The target is an RNA-binding S4 domain-containing protein from Acetobacteraceae.

Target sequence: MNKPTSQQEGPDEAQLDQLPDQLPEQRLDVWFYNARLAKTRALTAKLAGSGKVRLNGRRLTKAHAKVRPGDVLTFPAPGNSREAKVLVWRVRACVERRGPAKLAQRLYAALPPNPS

Starting nanobody, numbered sequentially along the chain: QVQLVESGGGLVQAGGSLRLSCAVSGRTSDIVSLGWFRQAPGKEREFVATIRWVSGRTLYADSVKGRFTISRDTAKNMVFLQMNSLKIEDTALYYCAVSDVYTYGGESFGNNVQYWGQGTQVTVSS

Structure prediction before any mutation:
Amino acid sequence: MNKPTSQQEGPDEAQLDQLPDQLPEQRLDVWFYNARLAKTRALTAKLAGSGKVRLNGRRLTKAHAKVRPGDVLTFPAPGNSREAKVLVWRVRACVERRGPAKLAQRLYAALPPNPS
Amino acid sequence: QVQLVESGGGLVQAGGSLRLSCAVSGRTSDIVSLGWFRQAPGKEREFVATIRWVSGRTLYADSVKGRFTISRDTAKNMVFLQMNSLKIEDTALYYCAVSDVYTYGGESFGNNVQYWGQGTQVTVSS
């Protein structure tokens, strides 16, 4: 009885710059956490469920709404001050786990705030 | 700002070959995927092929699989489409496209293109 031969393709040099463990979609609160918008899942869940987040122009009412690469999120900047600043982020990727800050910055592109 | 300039289009006999080029310039540091779309007169623009800039992983529309090959040269900031075994139905305006989004298919890539080229005409005659 012949054993099947397994073949491994090693990663090429280009794969060293890719994001690890990418997903086609992800819960918004988890994505906010992985993008390092806040330090805890509890804080990102509170923002995601706050009614103040728009996804592709539509106001979200559920904390566990899903996001996908290409989605545009509009939400108040977390934190201090009486001046609420609005952030507009395009989702570039979803990843399985929270990583270092440099990886988190690759998960989104900040867009200029505008009506659209 | 990214600029895309296609070249290499022309008139070719059915069964022939043609190689398209796309020169990419400007702010290229965030590019994730590049690709080709085509549009025949009176038809919607359709996905042809895409390549991940860093990994080189490719994806093809079923209509061109086995006949077309997408490639890139990262040192020269170029993307290519080698078109073999051309058919009359391949006649179209071919566009280069780029995205900074990690997409998972031709439709997803098309929905997230940030910059389009002006296109290069490919005409296949019998």

The structures and binding changes described here are a computer model's predictions, not experimental observations.

Problem: What does the replacement D30→Y, in the binder's CDR1, do to the starting design?

Solution: It is expected to reduce affinity. D30 forms a backbone hydrogen bond to the target's R92, whereas the tyrosine candidate cannot be placed reliably. A small acid may suit this positively charged neighbor better than a bulky ring does. The starting design remains the parent.

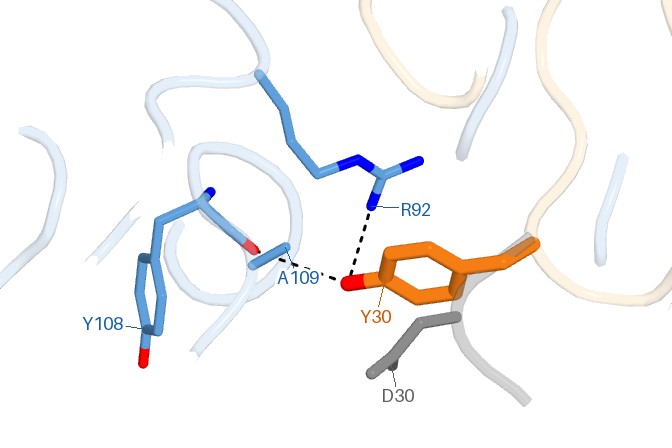
D30→Y with target R92, Y108 and A109, showing the old side chain in gray, the new one in orange and target residues in blue. Dashes in these pictures mark polar contacts in a single prediction; the description keeps to bonds found in a majority of the models.

Problem: How does a candidate with V101→D in CDR3 compare with the parent?

Solution: It is far less likely to bind, by the model. Valine rests against the target's P69, G70 and R92, and with aspartate no dependable binding arrangement emerges. Despite the nearby arginine, this spot seems to call for nonpolar contact, perhaps because shielding a charge from water is costly.

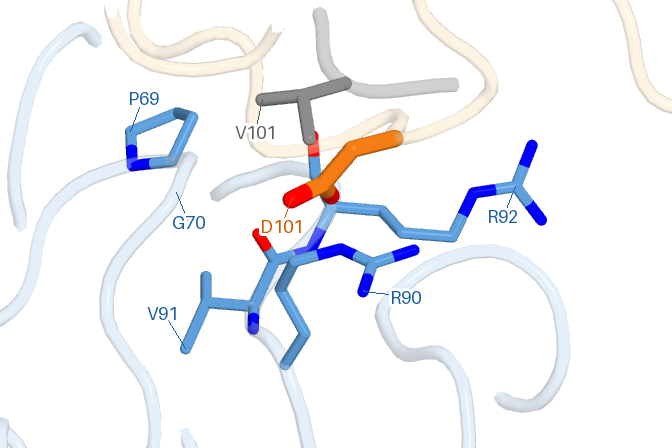
V101→D laid onto the parent's pose, with target P69, G70, R90, V91 and R92.

Problem: What follows from V54→Y in the binder's CDR2?

Solution: Expected affinity stays about the same. Valine touches the target's A14, while tyrosine lies against D17. The binder shifts, and its Y102 gains a hydrogen bond to the backbone of target L16. The rearrangement brings no clear net benefit, so the parent stays.

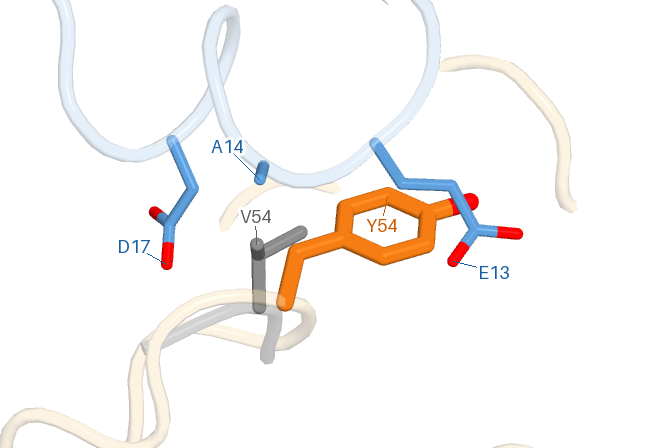
V54→Y with target E13, A14 and D17.

Problem: How does the binder fare with V101→S in CDR3?

Solution: This candidate is expected to be a weaker binder, and its position on the target is uncertain. Serine is small and polar, so it probably cannot cover target P69, G70 and R92 as valine's methyl groups do. Even an uncharged polar group appears to be a poor substitute.

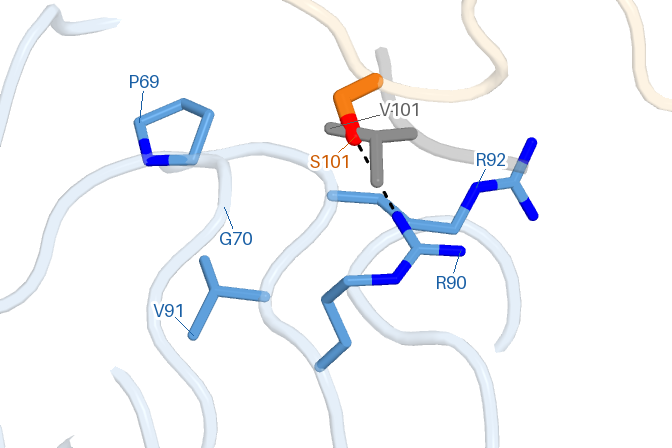
V101→S with target P69, G70, R90, V91 and R92.

Problem: What is the effect of D100→W in the binder's CDR3?

Solution: The replacement is expected to lower affinity. D100 makes a salt bridge with the target's R90 and a backbone hydrogen bond to R92, but tryptophan leaves the complex without a convincing pose. It removes charge and adds bulk at once, so this candidate alone cannot show which matters.

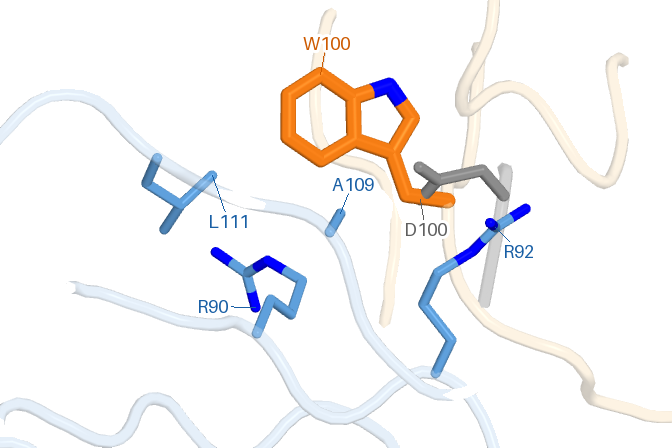
D100→W with target R90, R92, A109 and L111.

Problem: What happens when the binder's CDR3 carries Y102→M?

Solution: The candidate is more likely to bind, by the model. Tyrosine contacts target L19, Q22, R92 and A93. Methionine, in a shifted pose, contacts L16, D17, Q22, P69 and A93, and keeps the backbone-to-backbone hydrogen bond with R92. The binder's D30 also gains a salt bridge and packing with R92, and its V32 reaches L16, although its Y104 stops packing against L23. A flexible, nonpolar chain plausibly lets the binder settle more closely than a rigid ring allows. This candidate becomes the parent.

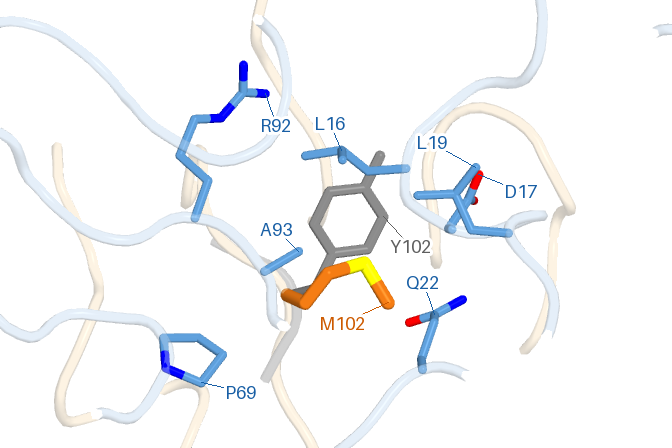
Y102→M with target L16, D17, L19, Q22, P69, R92 and A93.

Problem: What does V54→Y in CDR2 do in a parent that carries M102?

Solution: It is expected to enhance affinity. Valine now sits against target Q15 and Q18. Tyrosine keeps that contact, extends it to D17 and adds a backbone hydrogen bond to D17, as does the binder's neighboring W53. The broad ring may help seat the loop along this polar stretch. The same replacement made little difference earlier, which suggests that its value depends on the pose adopted with M102. It is carried forward.

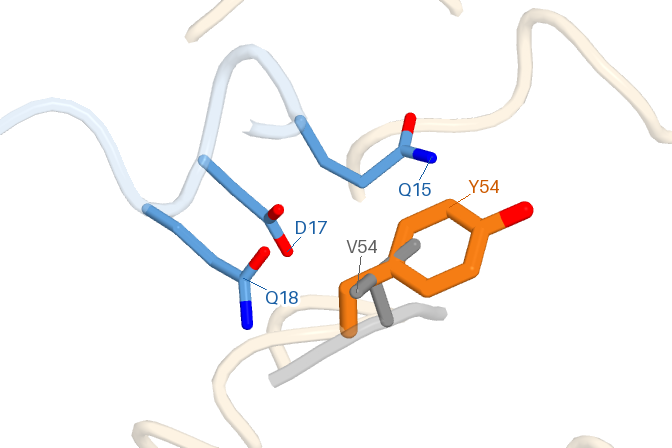
V54→Y with target Q15, D17 and Q18.

Problem: How does S55→L, in the binder's CDR2, change the prediction?

Solution: The result is expected to be a weaker binder. Serine touches the target's D17 and forms a backbone hydrogen bond to it. Leucine preserves both and also reaches Q18. A greasy side chain may suit these polar residues poorly, even though it covers more of them. The parent keeps serine.

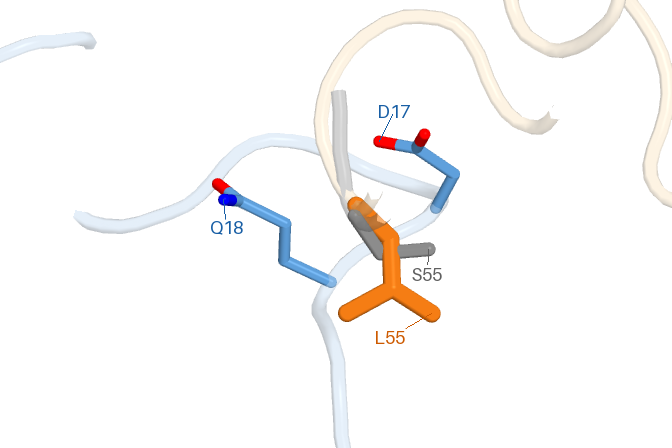
S55→L with target D17 and Q18.

Problem: Where does Y104→T in CDR3 leave the binder?

Solution: It is about as likely to bind as the parent, by the model. Tyrosine lies on target L23 and P24 and hydrogen-bonds to the L23 backbone, while threonine makes no lasting contact. Elsewhere, the binder's D100 gains packing against R92 and its M102 loses P69. The ring seems dispensable in this parent, but the replacement offers no gain and is not kept.

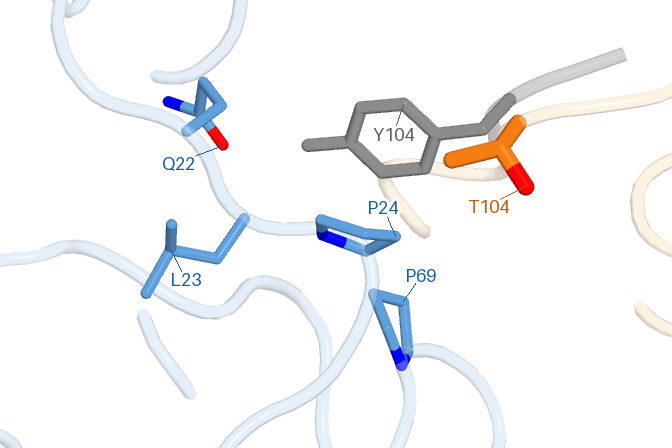
Y104→T with target Q22, L23, P24 and P69.

Problem: What comes of S55→G in the binder's CDR2?

Solution: It is expected to reduce affinity sharply. The backbone hydrogen bond to target D17 survives, but serine's packing against that residue disappears. So small a loss hardly explains so large a drop, and glycine may also make the loop too flexible to hold its shape.

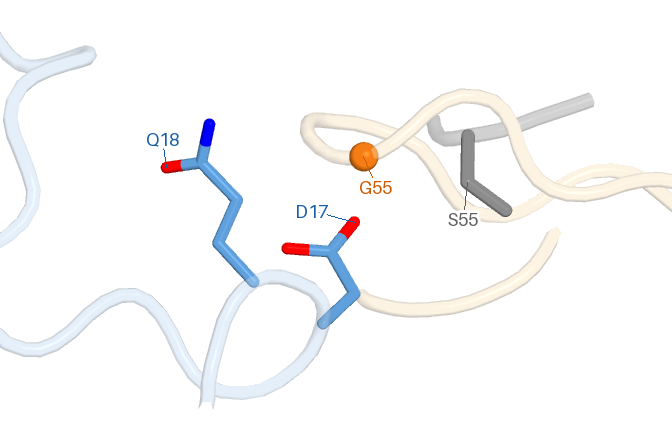
S55→G with target D17 and Q18.

Problem: How does a candidate with N112→L, later in CDR3, perform?

Solution: By the model, it is less likely to bind. Asparagine only grazes the target's P69 and G70, whereas leucine settles against G70. That firmer contact does not account for the decline, and the parent retains asparagine.

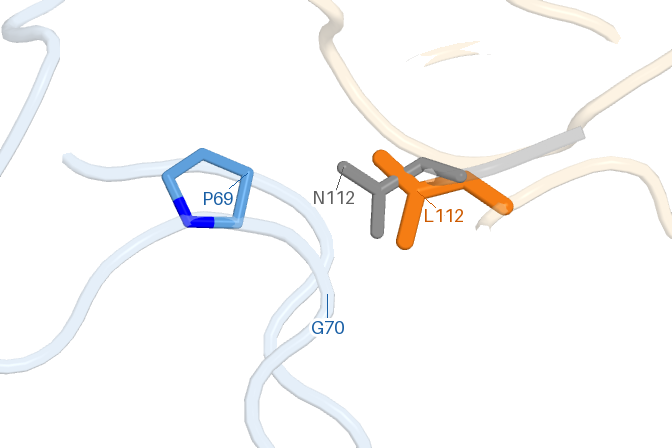
N112→L with target P69 and G70.

Problem: What does D100→T in CDR3 mean for the binder?

Solution: This candidate is expected to be a stronger binder. Threonine gives up the salt bridge with target R90 but keeps the backbone hydrogen bond to R92, and the binder's V101 now packs against R90. The binder also loses the contact of its V32 with L16 and the hydrogen bond from its Y104 to the L23 backbone. Taken with the tryptophan candidate, this suggests that compact size matters more than charge at position 100. The threonine candidate is the new parent.

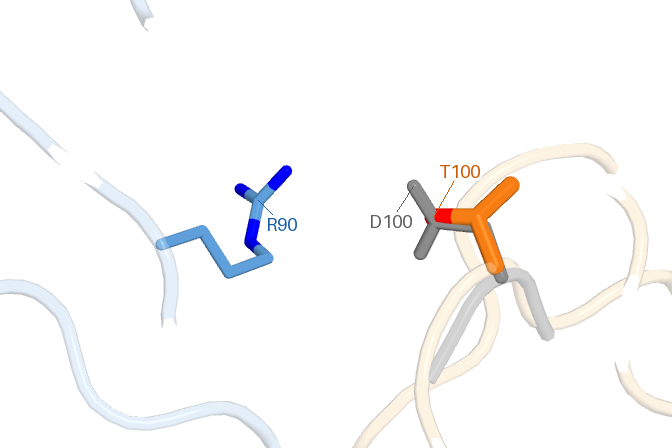
D100→T with target R90.

Problem: What is the outcome of Y104→V in this parent's CDR3?

Solution: A large drop in affinity is expected. Tyrosine rests on the target's P24, while valine has no persistent partner, although the binder's V32 regains L16. Similarly sized threonine also lost contact here at no evident cost, so the missing ring is not a full explanation. The difference could lie in valine's lack of a hydroxyl or in the changed parent.

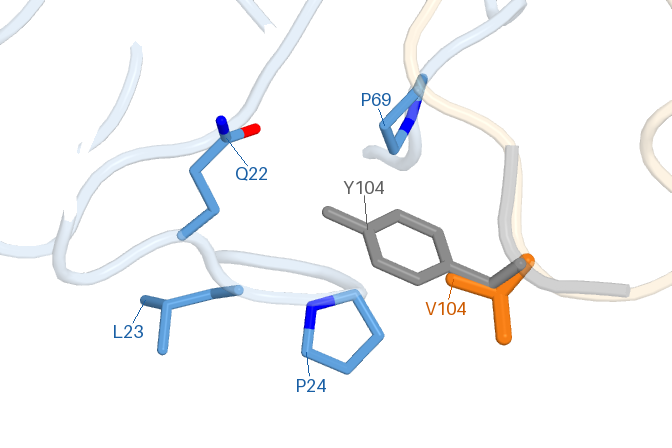
Y104→V with target Q22, L23, P24 and P69.

Problem: What happens with M102→Y, which restores the starting residue at this CDR3 position?

Solution: The candidate is expected to be a much weaker binder. Tyrosine keeps the backbone pairing with target R92 and most of methionine's packing, trading P69 for R92, and adds hydrogen bonds to E13 and D17. New salt bridges link binder D30 to target R106 and binder R52 to target D17. However, the binder's W53 and Y54 lose their backbone hydrogen bonds to D17, and Y54 moves from Q15 to E13. The ring appears to disturb the seating of CDR2, a cost the new polar contacts do not repay.

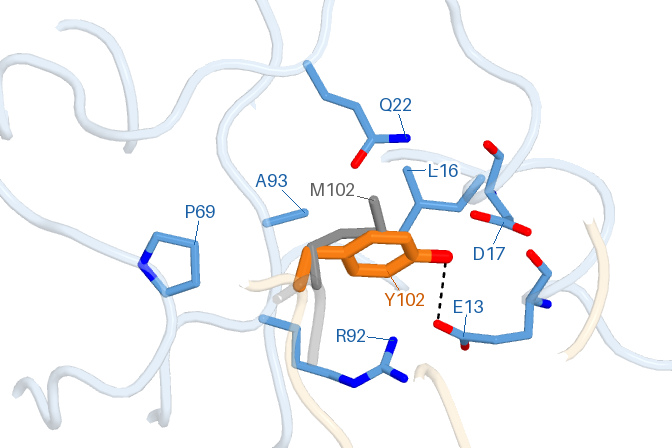
M102→Y with target E13, L16, D17, Q22, P69, R92 and A93.

Problem: How does the binder respond to Y54→K in CDR2?

Solution: It becomes much less likely to bind, by the model. Tyrosine spans target Q15, D17 and Q18, with a backbone hydrogen bond to D17, but the lysine candidate has no trustworthy placement. Although lysine could in principle pair with D17, its thin, mobile chain probably cannot substitute for the ring's flat surface.

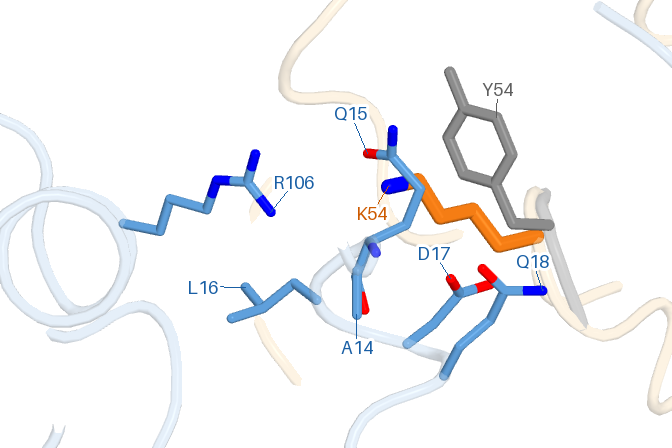
Y54→K laid onto the parent's pose, with target A14, Q15, L16, D17, Q18 and R106.

Problem: What does the CDR2 replacement S55→R bring?

Solution: It is expected to reduce affinity greatly. Arginine keeps serine's backbone hydrogen bond to target D17, adds a bond to the D17 backbone and packs on D17 and Q18. The binder's V32 also regains L16. Yet the binder's R52 loses its packing on D17, and its W53 loses its backbone bond there. The long side chain seems to gain its contacts at its neighbors' expense.

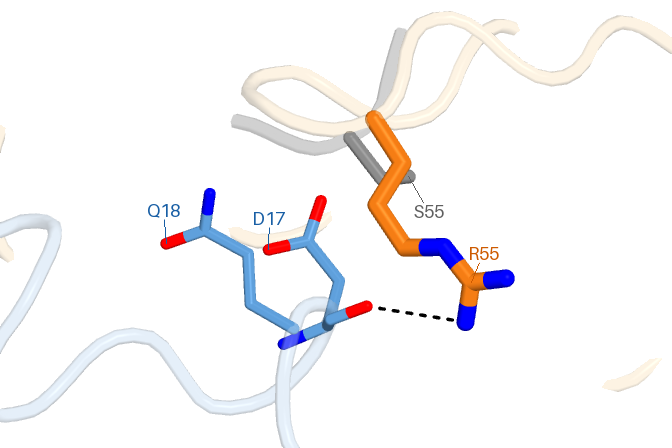
S55→R with target D17 and Q18.

Problem: How does M102→P in the binder's CDR3 affect the design?

Solution: A far weaker binder is expected, with no reliable fit to the target. Proline lacks a backbone NH and restricts the loop, which could break the backbone pairing with target R92. It is also probably too short to reach across L16, D17, Q22, P69 and A93 as methionine does.

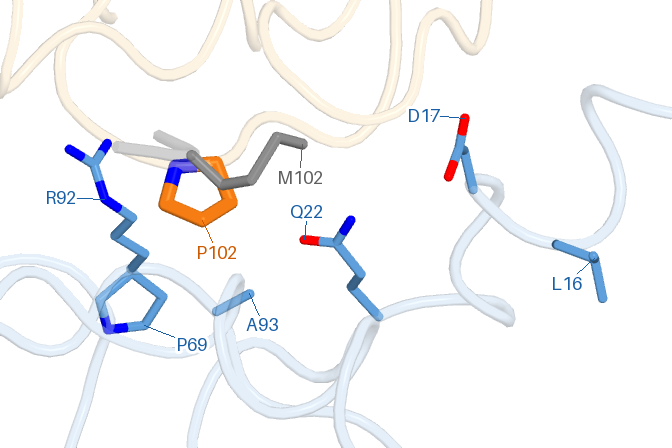
M102→P with target L16, D17, Q22, P69, R92 and A93.

Problem: What results from V101→L in the binder's CDR3?

Solution: The model rates this candidate as less likely to bind. Valine contacts target P69, G70, R90 and R92. Leucine loses G70, and the binder's adjacent M102 loses P69. Nonpolar character alone is apparently not enough, and valine's shorter, branched shape seems to fit better. The parent is unchanged.

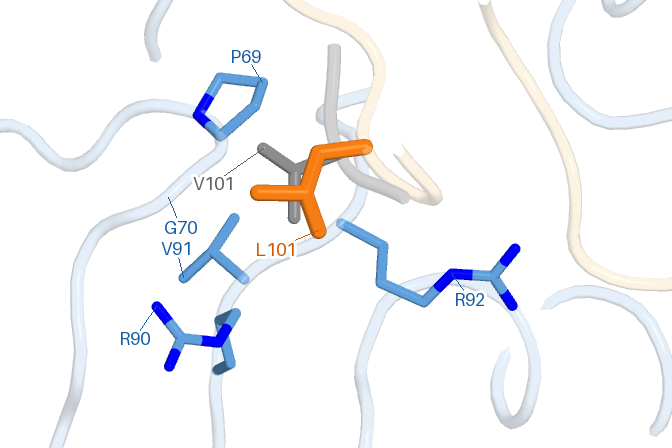
V101→L with target P69, G70, R90, V91 and R92.

The best design overall carries Y102→M + V54→Y + D100→T. It has a confidently modelled interface and is expected to be a much stronger binder than the starting nanobody.

Final sequence: QVQLVESGGGLVQAGGSLRLSCAVSGRTSDIVSLGWFRQAPGKEREFVATIRWYSGRTLYADSVKGRFTISRDTAKNMVFLQMNSLKIEDTALYYCAVSTVMTYGGESFGNNVQYWGQGTQVTVSS

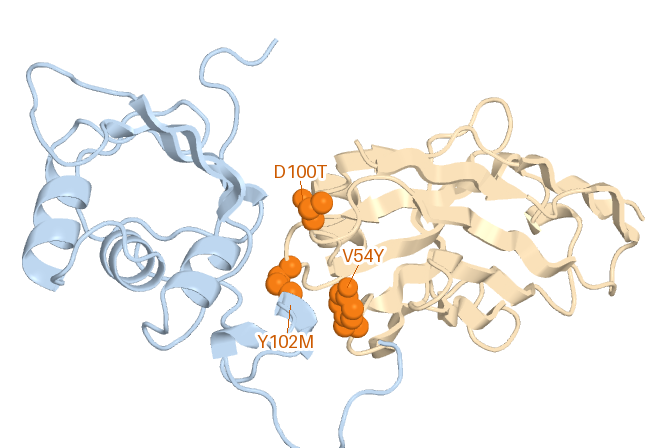
The whole final complex, with the target in pale blue, the binder in pale orange and the side chains that differ from the start as orange spheres.

The predictions favor a binder that holds two parts of this target together. Around target R92, CDR3 does best with compact threonine at 100, valine at 101 against P69, G70 and R90, and flexible methionine at 102, which pairs its backbone with R92 while reaching L16 and D17. The binder's D30 supplies a salt bridge to R92. Along the target's Q15 to Q18, CDR2 does best with tyrosine at 54 and serine at 55, with the backbone of binder residues 53 to 55 hydrogen-bonded to D17. Keeping the binder's Y104 against target P24, and leaving its N112 alone, are the safer choices.

The predictions disfavor bulky rings at binder positions 30, 100 and 102, proline at 102, polar or longer side chains at 101, lysine at 54, glycine or large residues at 55, and valine at 104. Extra contacts and salt bridges do not reliably improve predicted binding, especially when they come at the cost of CDR2's backbone bonds to target D17.